# Mutating a minibinder against a TIGR01244 family phosphatase

Our target was a TIGR01244 family phosphatase from Aurantiacibacter.

Target sequence: MEPTKLSETLSVAGQVTAEEVEQLAEAGFKSIICNRPDDEEPGQPDFADIAAAAQAQGMEVRHIPVDAMHPVEMQKDEFARALAEMPAPVLAYCRTGNRCTMLHHAVSG

Starting binder sequence: SMREELLKALEQAKDDLYENDVDPADVEIAVSMFRSMLAQGPNGEGAREAFAKFLELVREMMENARRKKARKKKGKR

A model of the two together, with the target as the first chain:
């Protein structure tokens, strides 16, 4: 998994695994934001499992899902607050990283 | 009008995203995001600047799709 850096404090990626969370901690990430709703695809890791892996590494974790029912405009203020509150660097993920990138553009605009 | 020009350009960007194999769910979310930004009433210069930033997002989404395609091709060798 190769995160794409969007700012001094934020990188984005597609879906991560619990094993990859350990790699993110080793790379120095302090926080994870999940922008993906649970149950989008068969075999998708549950947010709870990713959160448990992150917490086991001492990382903060937050779930701010984006989809058709929870669009970027609805979620952007919570995303901005999370970025201001959570220890940097932050890794945000969804299925592809695109929704995370959309949120970044919405809060940076 | 500026708004009409930007909505037309948005439709072109949507077509480009689909033609470049960007995930359809991501395309719809991105288009919805920009339509919401226009509906909030950005004025002339602000609307053009917002669209320029939106085009940066569009380019990045298409680039990610190209990278995914390139990795798949290499993995088959």
């Amino acid at each position: 998994m190769e995160p794409t850096k969007l700012s001094e404090t934020l990188s984005v990626a597609g879906q991560v695994t619990a094993e990859e969370v350990e790699q993110l901690a080793e790379a120095g990430f302090k926080s994870i934001i999940c922008n993906r709703p649970d149950d989008e695809e068969p075999g998708q890791p549950d947010f709870a499992d990713i959160a448990a892996a992150a917490q086991a590494q001492g990382m903060e974790v937050r779930h701010i899902p984006v989809d058709a029912m929870h669009p970027v405009e609805m979620q952007k203020d919570e995303f901005a607050r999370a970025l201001a509150e959570m220890p940097a660097p932050v890794l945000a993920y969804c299925r592809t990283g695109n929704r995370c990138t959309m949120l970044h553009h919405a809060v940076s605009g | 009008s500026m708004r009409e020009e930007l909505l037309k350009a948005l439709e072109q960007a949507k077509d480009d995203l689909y033609e470049n194999d960007v995930d359809p769910a991501d395309v719809e979310i991105a288009v919805s995001m920009f339509r919401s930004m226009l509906a909030q009433g950005p004025n002339g210069e602000g609307a053009r600047e917002a669209f320029a930033k939106f085009l940066e997002l569009v380019r990045e989404m298409m680039e990610n799709a190209r990278r995914k395609k390139a990795r798949k091709k290499k993995g088959k060798r």

Every structure here was computed, so take each effect on binding as a prediction rather than a measurement.

## 1. S32->R/K69->Q

With the binder mutations S32->R/K69->Q, predicted affinity increased. Neither original residue had a stable contact with the target. On helix 2, the new R32 hydrogen-bonded to the backbone of target A68 and lay against P71, while Q69, on helix 3, stayed uninvolved. Arginine's longer reach was the likelier cause, though the mutations were not tested separately. This mutant became the current lead.

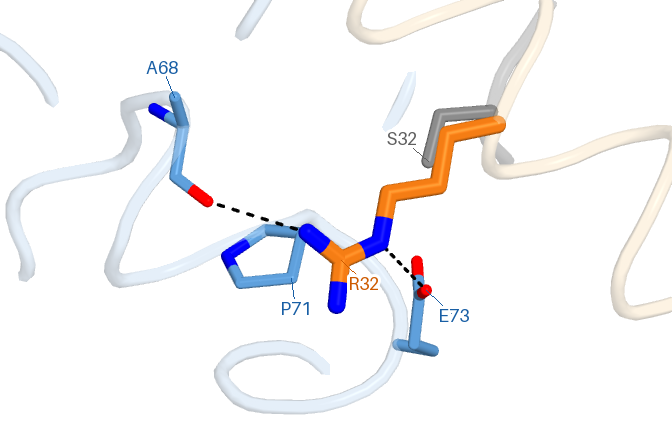
S32->R beside target A68, P71 and E73, with the old side chain in gray, the new one in orange and target residues in blue. These views use one predicted model apiece and draw its polar contacts as dashes; only those that persist from model to model count as bonds in the text.

## 2. M61->Q

M61->Q made predicted affinity fall sharply. In the current lead, this helix 3 methionine rested against target N98 and M102; the mutant could not be placed reliably on the target. Glutamine is similar in size but polar, which suggested that the site needed a nonpolar side chain.

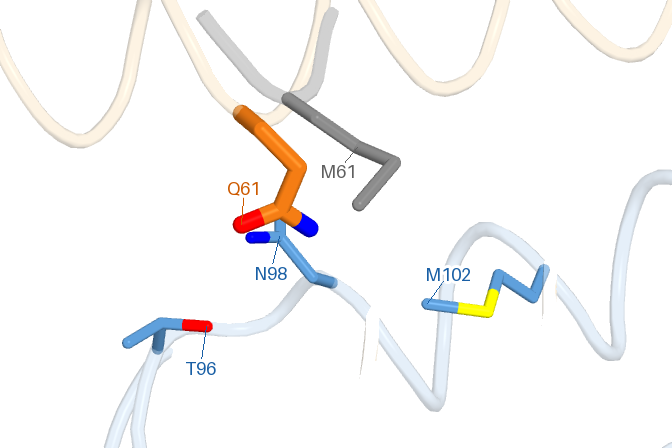
M61->Q, overlaid on the earlier design's pose, with target T96, N98 and M102.

## 3. L57->A

The mutation L57->A was computed to be unfavorable. One helical turn from binder M61, the leucine had covered target T101, M102 and H105, and without it the binding mode became uncertain. Alanine's methyl group was probably too small to fill that space, so L57 stayed.

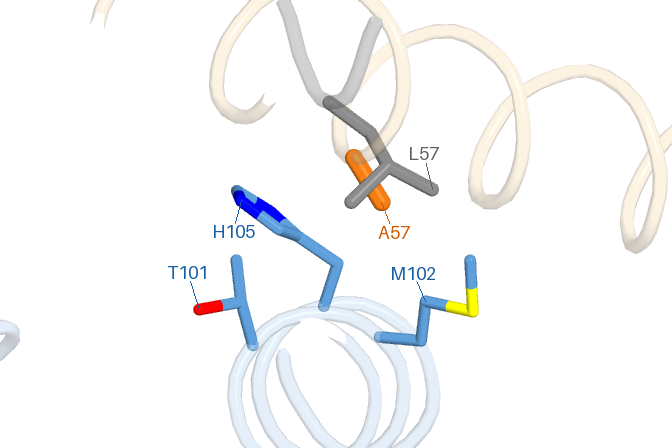
L57->A with target T101, M102 and H105.

## 4. R32->F/M61->Q

For R32->F/M61->Q, the modelled interface deteriorated severely, and no dependable bound arrangement emerged. Phenylalanine could not supply arginine's hydrogen bond to target A68, and glutamine again replaced the methionine beside target N98 and M102. Since M61->Q had been very damaging alone, we learned little about phenylalanine here.

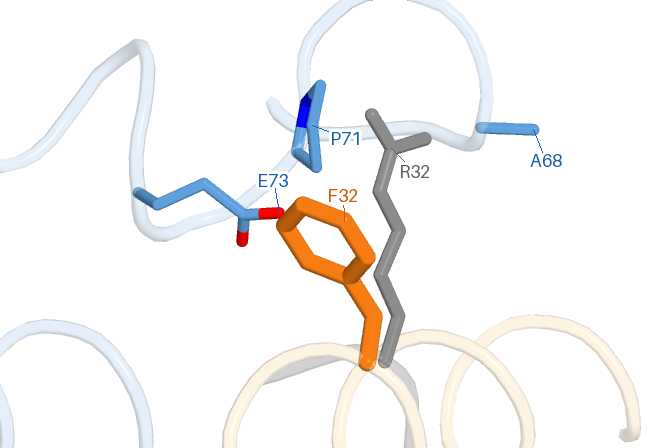
R32->F, overlaid on the earlier design's pose, with target A68, P71 and E73.

## 5. S36->V

Predicted affinity rose with S36->V. The helix 2 serine had only grazed target E73, whereas valine settled against it, plausibly because its branched hydrocarbon suited the nonpolar stem of the glutamate. The gain came even though binder R32 lost its hydrogen bond to the backbone of target A68. V36 joined the current lead.

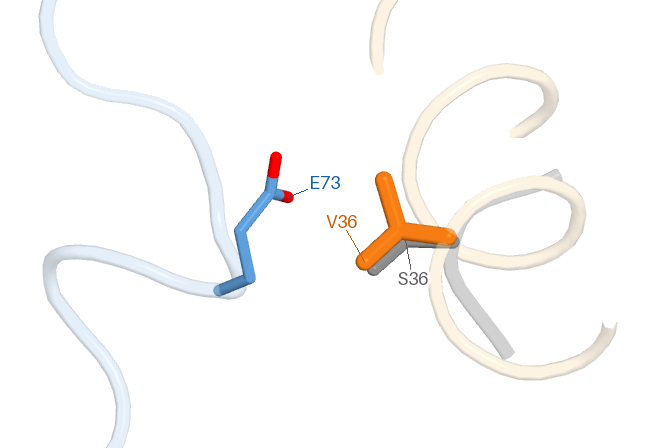
S36->V beside target E73.

## 6. D23->W/R67->T

The pair D23->W/R67->T was computed to be strongly unfavorable. The binder's loop residue D23 had formed a salt bridge with target R95, and R67, on helix 3, had hydrogen-bonded to target T4. The mutant had no trustworthy placement. Tryptophan lacks the negative charge and threonine lacks arginine's reach, so either mutation, or both, could have been responsible. Neither was kept.

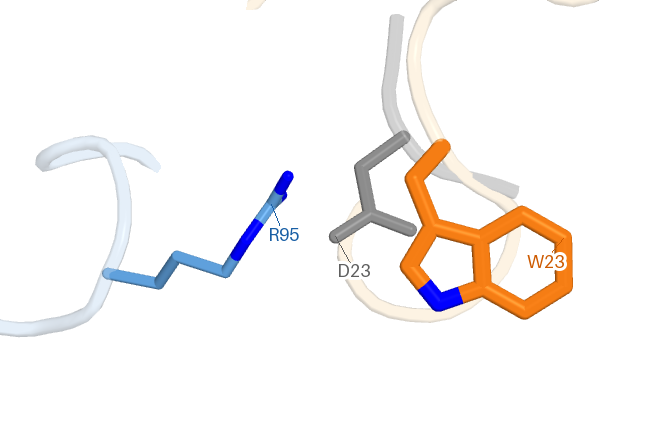
D23->W, overlaid on the earlier design's pose, with target R95.

## 7. K68->E

With K68->E, the modelled interface improved. The helix 3 lysine had held a positive charge near the target's positively charged R95. Glutamate removed that pairing and made contact with target T96, while binder D26 gained contact with target M102. No new salt bridge appeared, so relief of repulsion and added packing were the likely explanations. The current lead now carried E68.

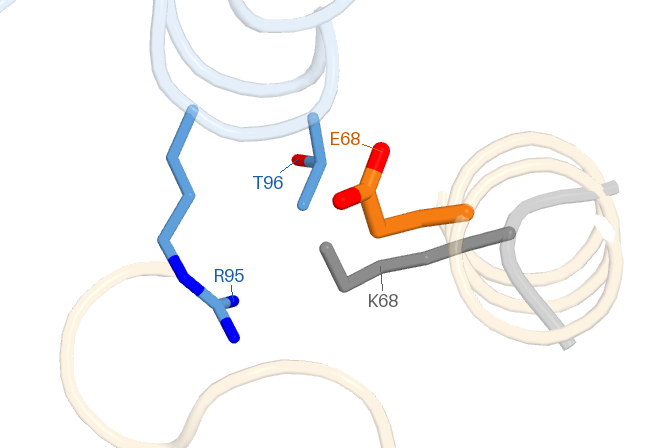
K68->E with target R95 and T96.

## 8. M33->L/L57->I

M33->L/L57->I left predicted affinity essentially unchanged. On helix 2, L33 preserved methionine's contacts with target V72 and M102. I57 still met target H105 but no longer T101 or M102, and binder D26 also lost touch with M102. Meanwhile, binder E56 and E60 gained packing against target H105, and binder N64 hydrogen-bonded to target T101. Gains and losses apparently cancelled, and the current lead stood.

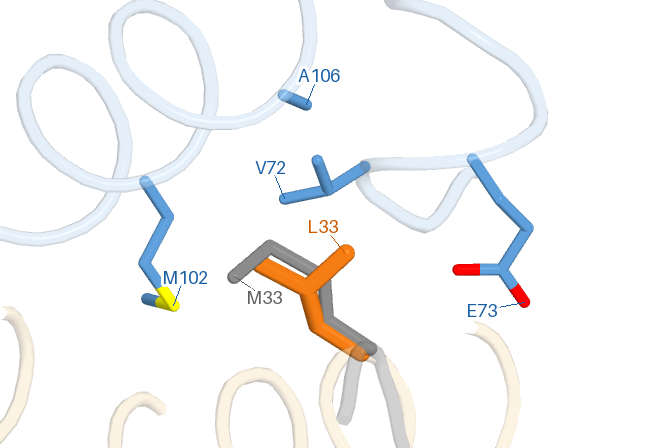
M33->L with target V72, E73, M102 and A106.

## 9. M61->A

Predicted affinity decreased steeply with M61->A. The methionine that had leaned on target N98 and M102 was cut back to a methyl group, and the complex could no longer be modelled with confidence. Alanine is nonpolar but small, and glutamine had been long but polar. Together, they suggested that this position needed both length and hydrophobic character.

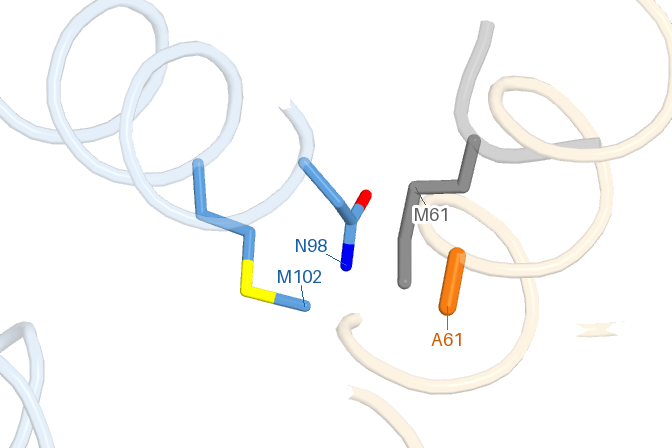
M61->A with target N98 and M102.

## 10. I29->L/M61->A

The mutant I29->L/M61->A was computed to be highly unfavorable, and its position on the target was unresolved. In the current lead, I29 on helix 2 sat against target V66, D67, R99 and M102. However, M61->A alone had already caused a large loss, so any effect of the leucine was hidden.

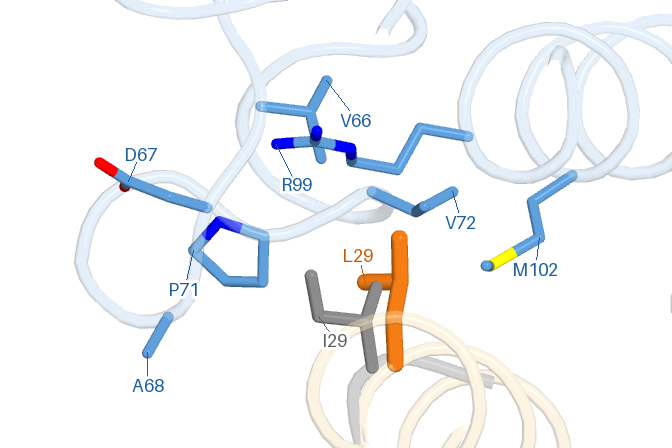
I29->L, overlaid on the earlier design's pose, with target residues including V66, D67, R99 and M102.

## 11. A30->E/E60->Q

After A30->E/E60->Q, predicted affinity fell a long way. Binder A30, on helix 2, had touched target M102, while binder E60, on helix 3, had contacted target T101 and hydrogen-bonded to H105. The mutant gave no convincing complex. Crowding a larger, charged side chain against M102 was a plausible cause, but neutralizing E60 might also have mattered.

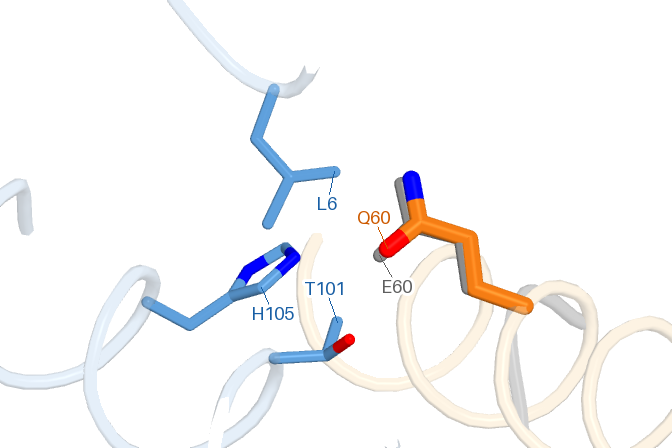
E60->Q, overlaid on the earlier design's pose, with target L6, T101 and H105.

## 12. D21->G/I29->L

With D21->G/I29->L, predicted affinity increased. Leucine kept isoleucine's contacts with target D67, R99 and M102 and exchanged V66 for P71. Binder position 21, in a loop, made no lasting contact before or after. Along helix 3, the M61 backbone gained a hydrogen bond to target N98, N64 hydrogen-bonded to target T101, and R71 formed a salt bridge with target E20.

Leucine's different branching or glycine's flexibility might have let the helices seat differently, but neither could be given the credit alone. Both mutations entered the current lead.

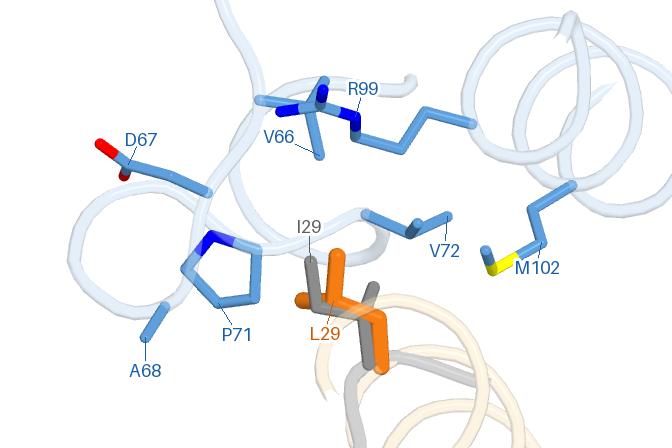
I29->L with target residues including V66, D67, P71, R99 and M102.

## 13. M61->A

When M61->A was applied to this current lead, the modelled interface deteriorated drastically. M61 had been touching target N98 and M102 and hydrogen-bonding to N98 through its backbone. Alanine could in principle make that same bond, yet no reliable binding mode remained. The methionine side chain therefore seemed to matter in this background too.

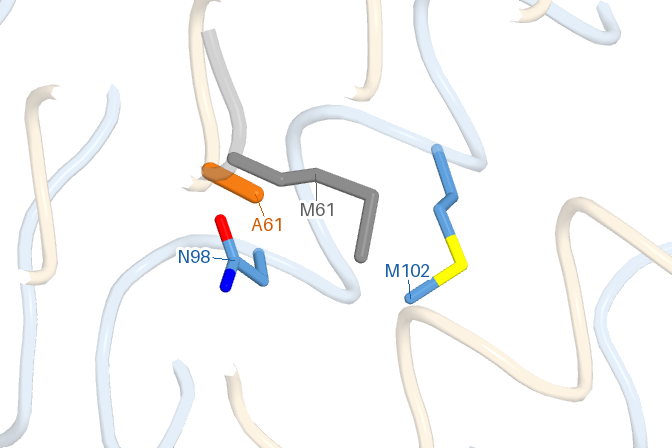
M61->A, overlaid on the earlier design's pose, with target N98 and M102.

## 14. M61->N/N64->D

M61->N/N64->D brought a large decrease in predicted affinity and left the bound geometry in doubt. Asparagine is shorter and more polar than the methionine that had met target N98 and M102. Binder N64 had hydrogen-bonded to target N98 and T101, and aspartate would add a charge while removing a side-chain donor. The earlier mutants cast suspicion on position 61, although the two effects were not separated.

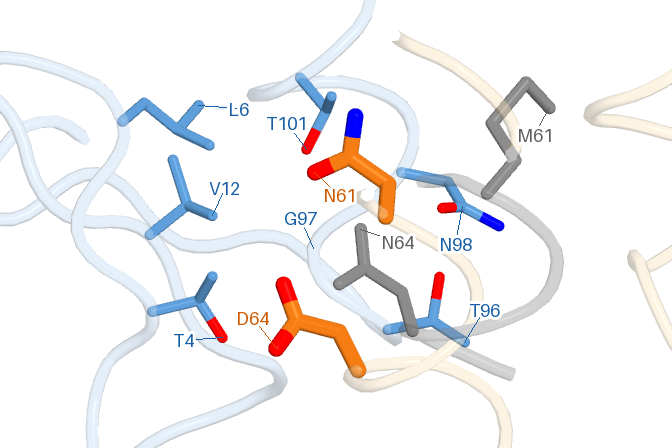
M61->N/N64->D, overlaid on the earlier design's pose, with target residues including T4, T96, N98 and T101.

## 15. L29->T

Predicted affinity fell heavily with L29->T. Leucine had spanned target D67, P71, R99 and M102, but threonine reached only M102. Binder D26 also lost its salt bridge to target R99, and binder R32 its packing against target P71 and E73. New contacts, from binder D26, E56 and N64 to target N98, H105 and T4 respectively, did not compensate. A larger nonpolar residue here probably both filled space and helped position its neighbors.

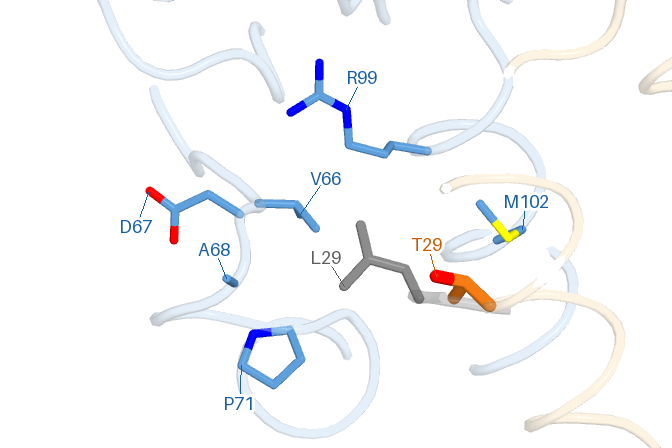
L29->T with target residues including D67, P71, R99 and M102.

## 16. M33->L

On its own, M33->L was computed to be roughly neutral. Leucine retained the contacts with target V72 and M102 and added A106. Binder E56 picked up target H105, while binder D26 lost its hydrogen bond to target T96. The site appeared to accept either of these similarly sized hydrophobic residues, and the current lead kept M33.

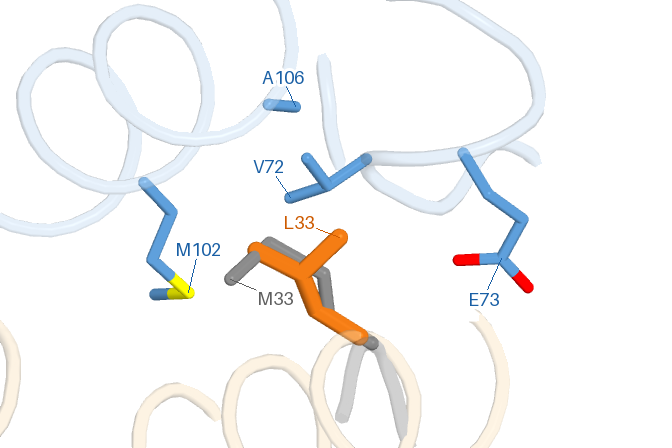
M33->L with target V72, E73, M102 and A106.

## The resulting design and its lessons

The best design overall was mutant 12, with a predicted affinity far above that of the starting binder and a confidently modelled interface. Relative to the start, it carried D21->G/I29->L/S32->R/S36->V/K68->E/K69->Q.

Final binder sequence: SMREELLKALEQAKDDLYENGVDPADVELAVRMFRVMLAQGPNGEGAREAFAKFLELVREMMENARREQARKKKGKR

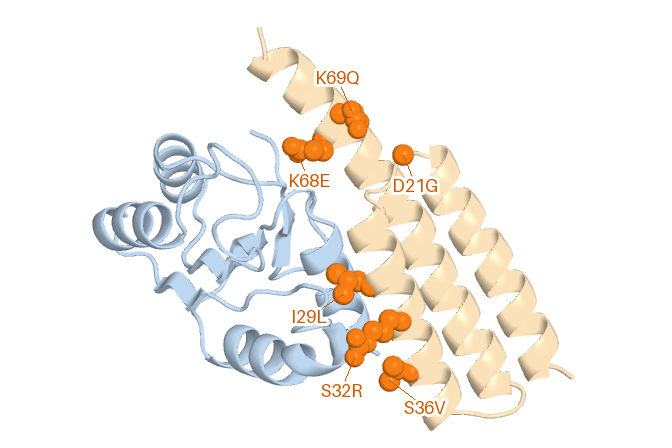
The whole final complex, with the target in pale blue, the binder in pale orange and the side chains that differ from the start as orange spheres.

So what did this target want from a binder? Above all, the predictions favored a hydrophobic cluster around target M102, built from binder positions 29, 33, 57 and 61. Methionine was preferred to every replacement tried at 61. Position 29 suited a bulky aliphatic residue, 33 accepted methionine or leucine, and 57 suited leucine, with isoleucine tolerated alongside M33->L.

Around that cluster, the predictions favored valine at 36 against target E73, and glutamate over lysine at 68, near target R95. The final model also paired opposite charges: binder D23 and D26 with target R95 and R99, and binder R32 and R71 with target E73 and E20. Binder E60, N64 and R67 added hydrogen bonds, although none of these pairings or bonds was tested in isolation.

The choices to avoid, according to the predictions, were a small or polar residue at binder position 61, threonine at 29, alanine at 57 and a positive charge at 68. With less certainty, because the mutations came in pairs, they also argued against putting glutamate at 30 or giving up the polar contacts made by D23, E60, N64 and R67.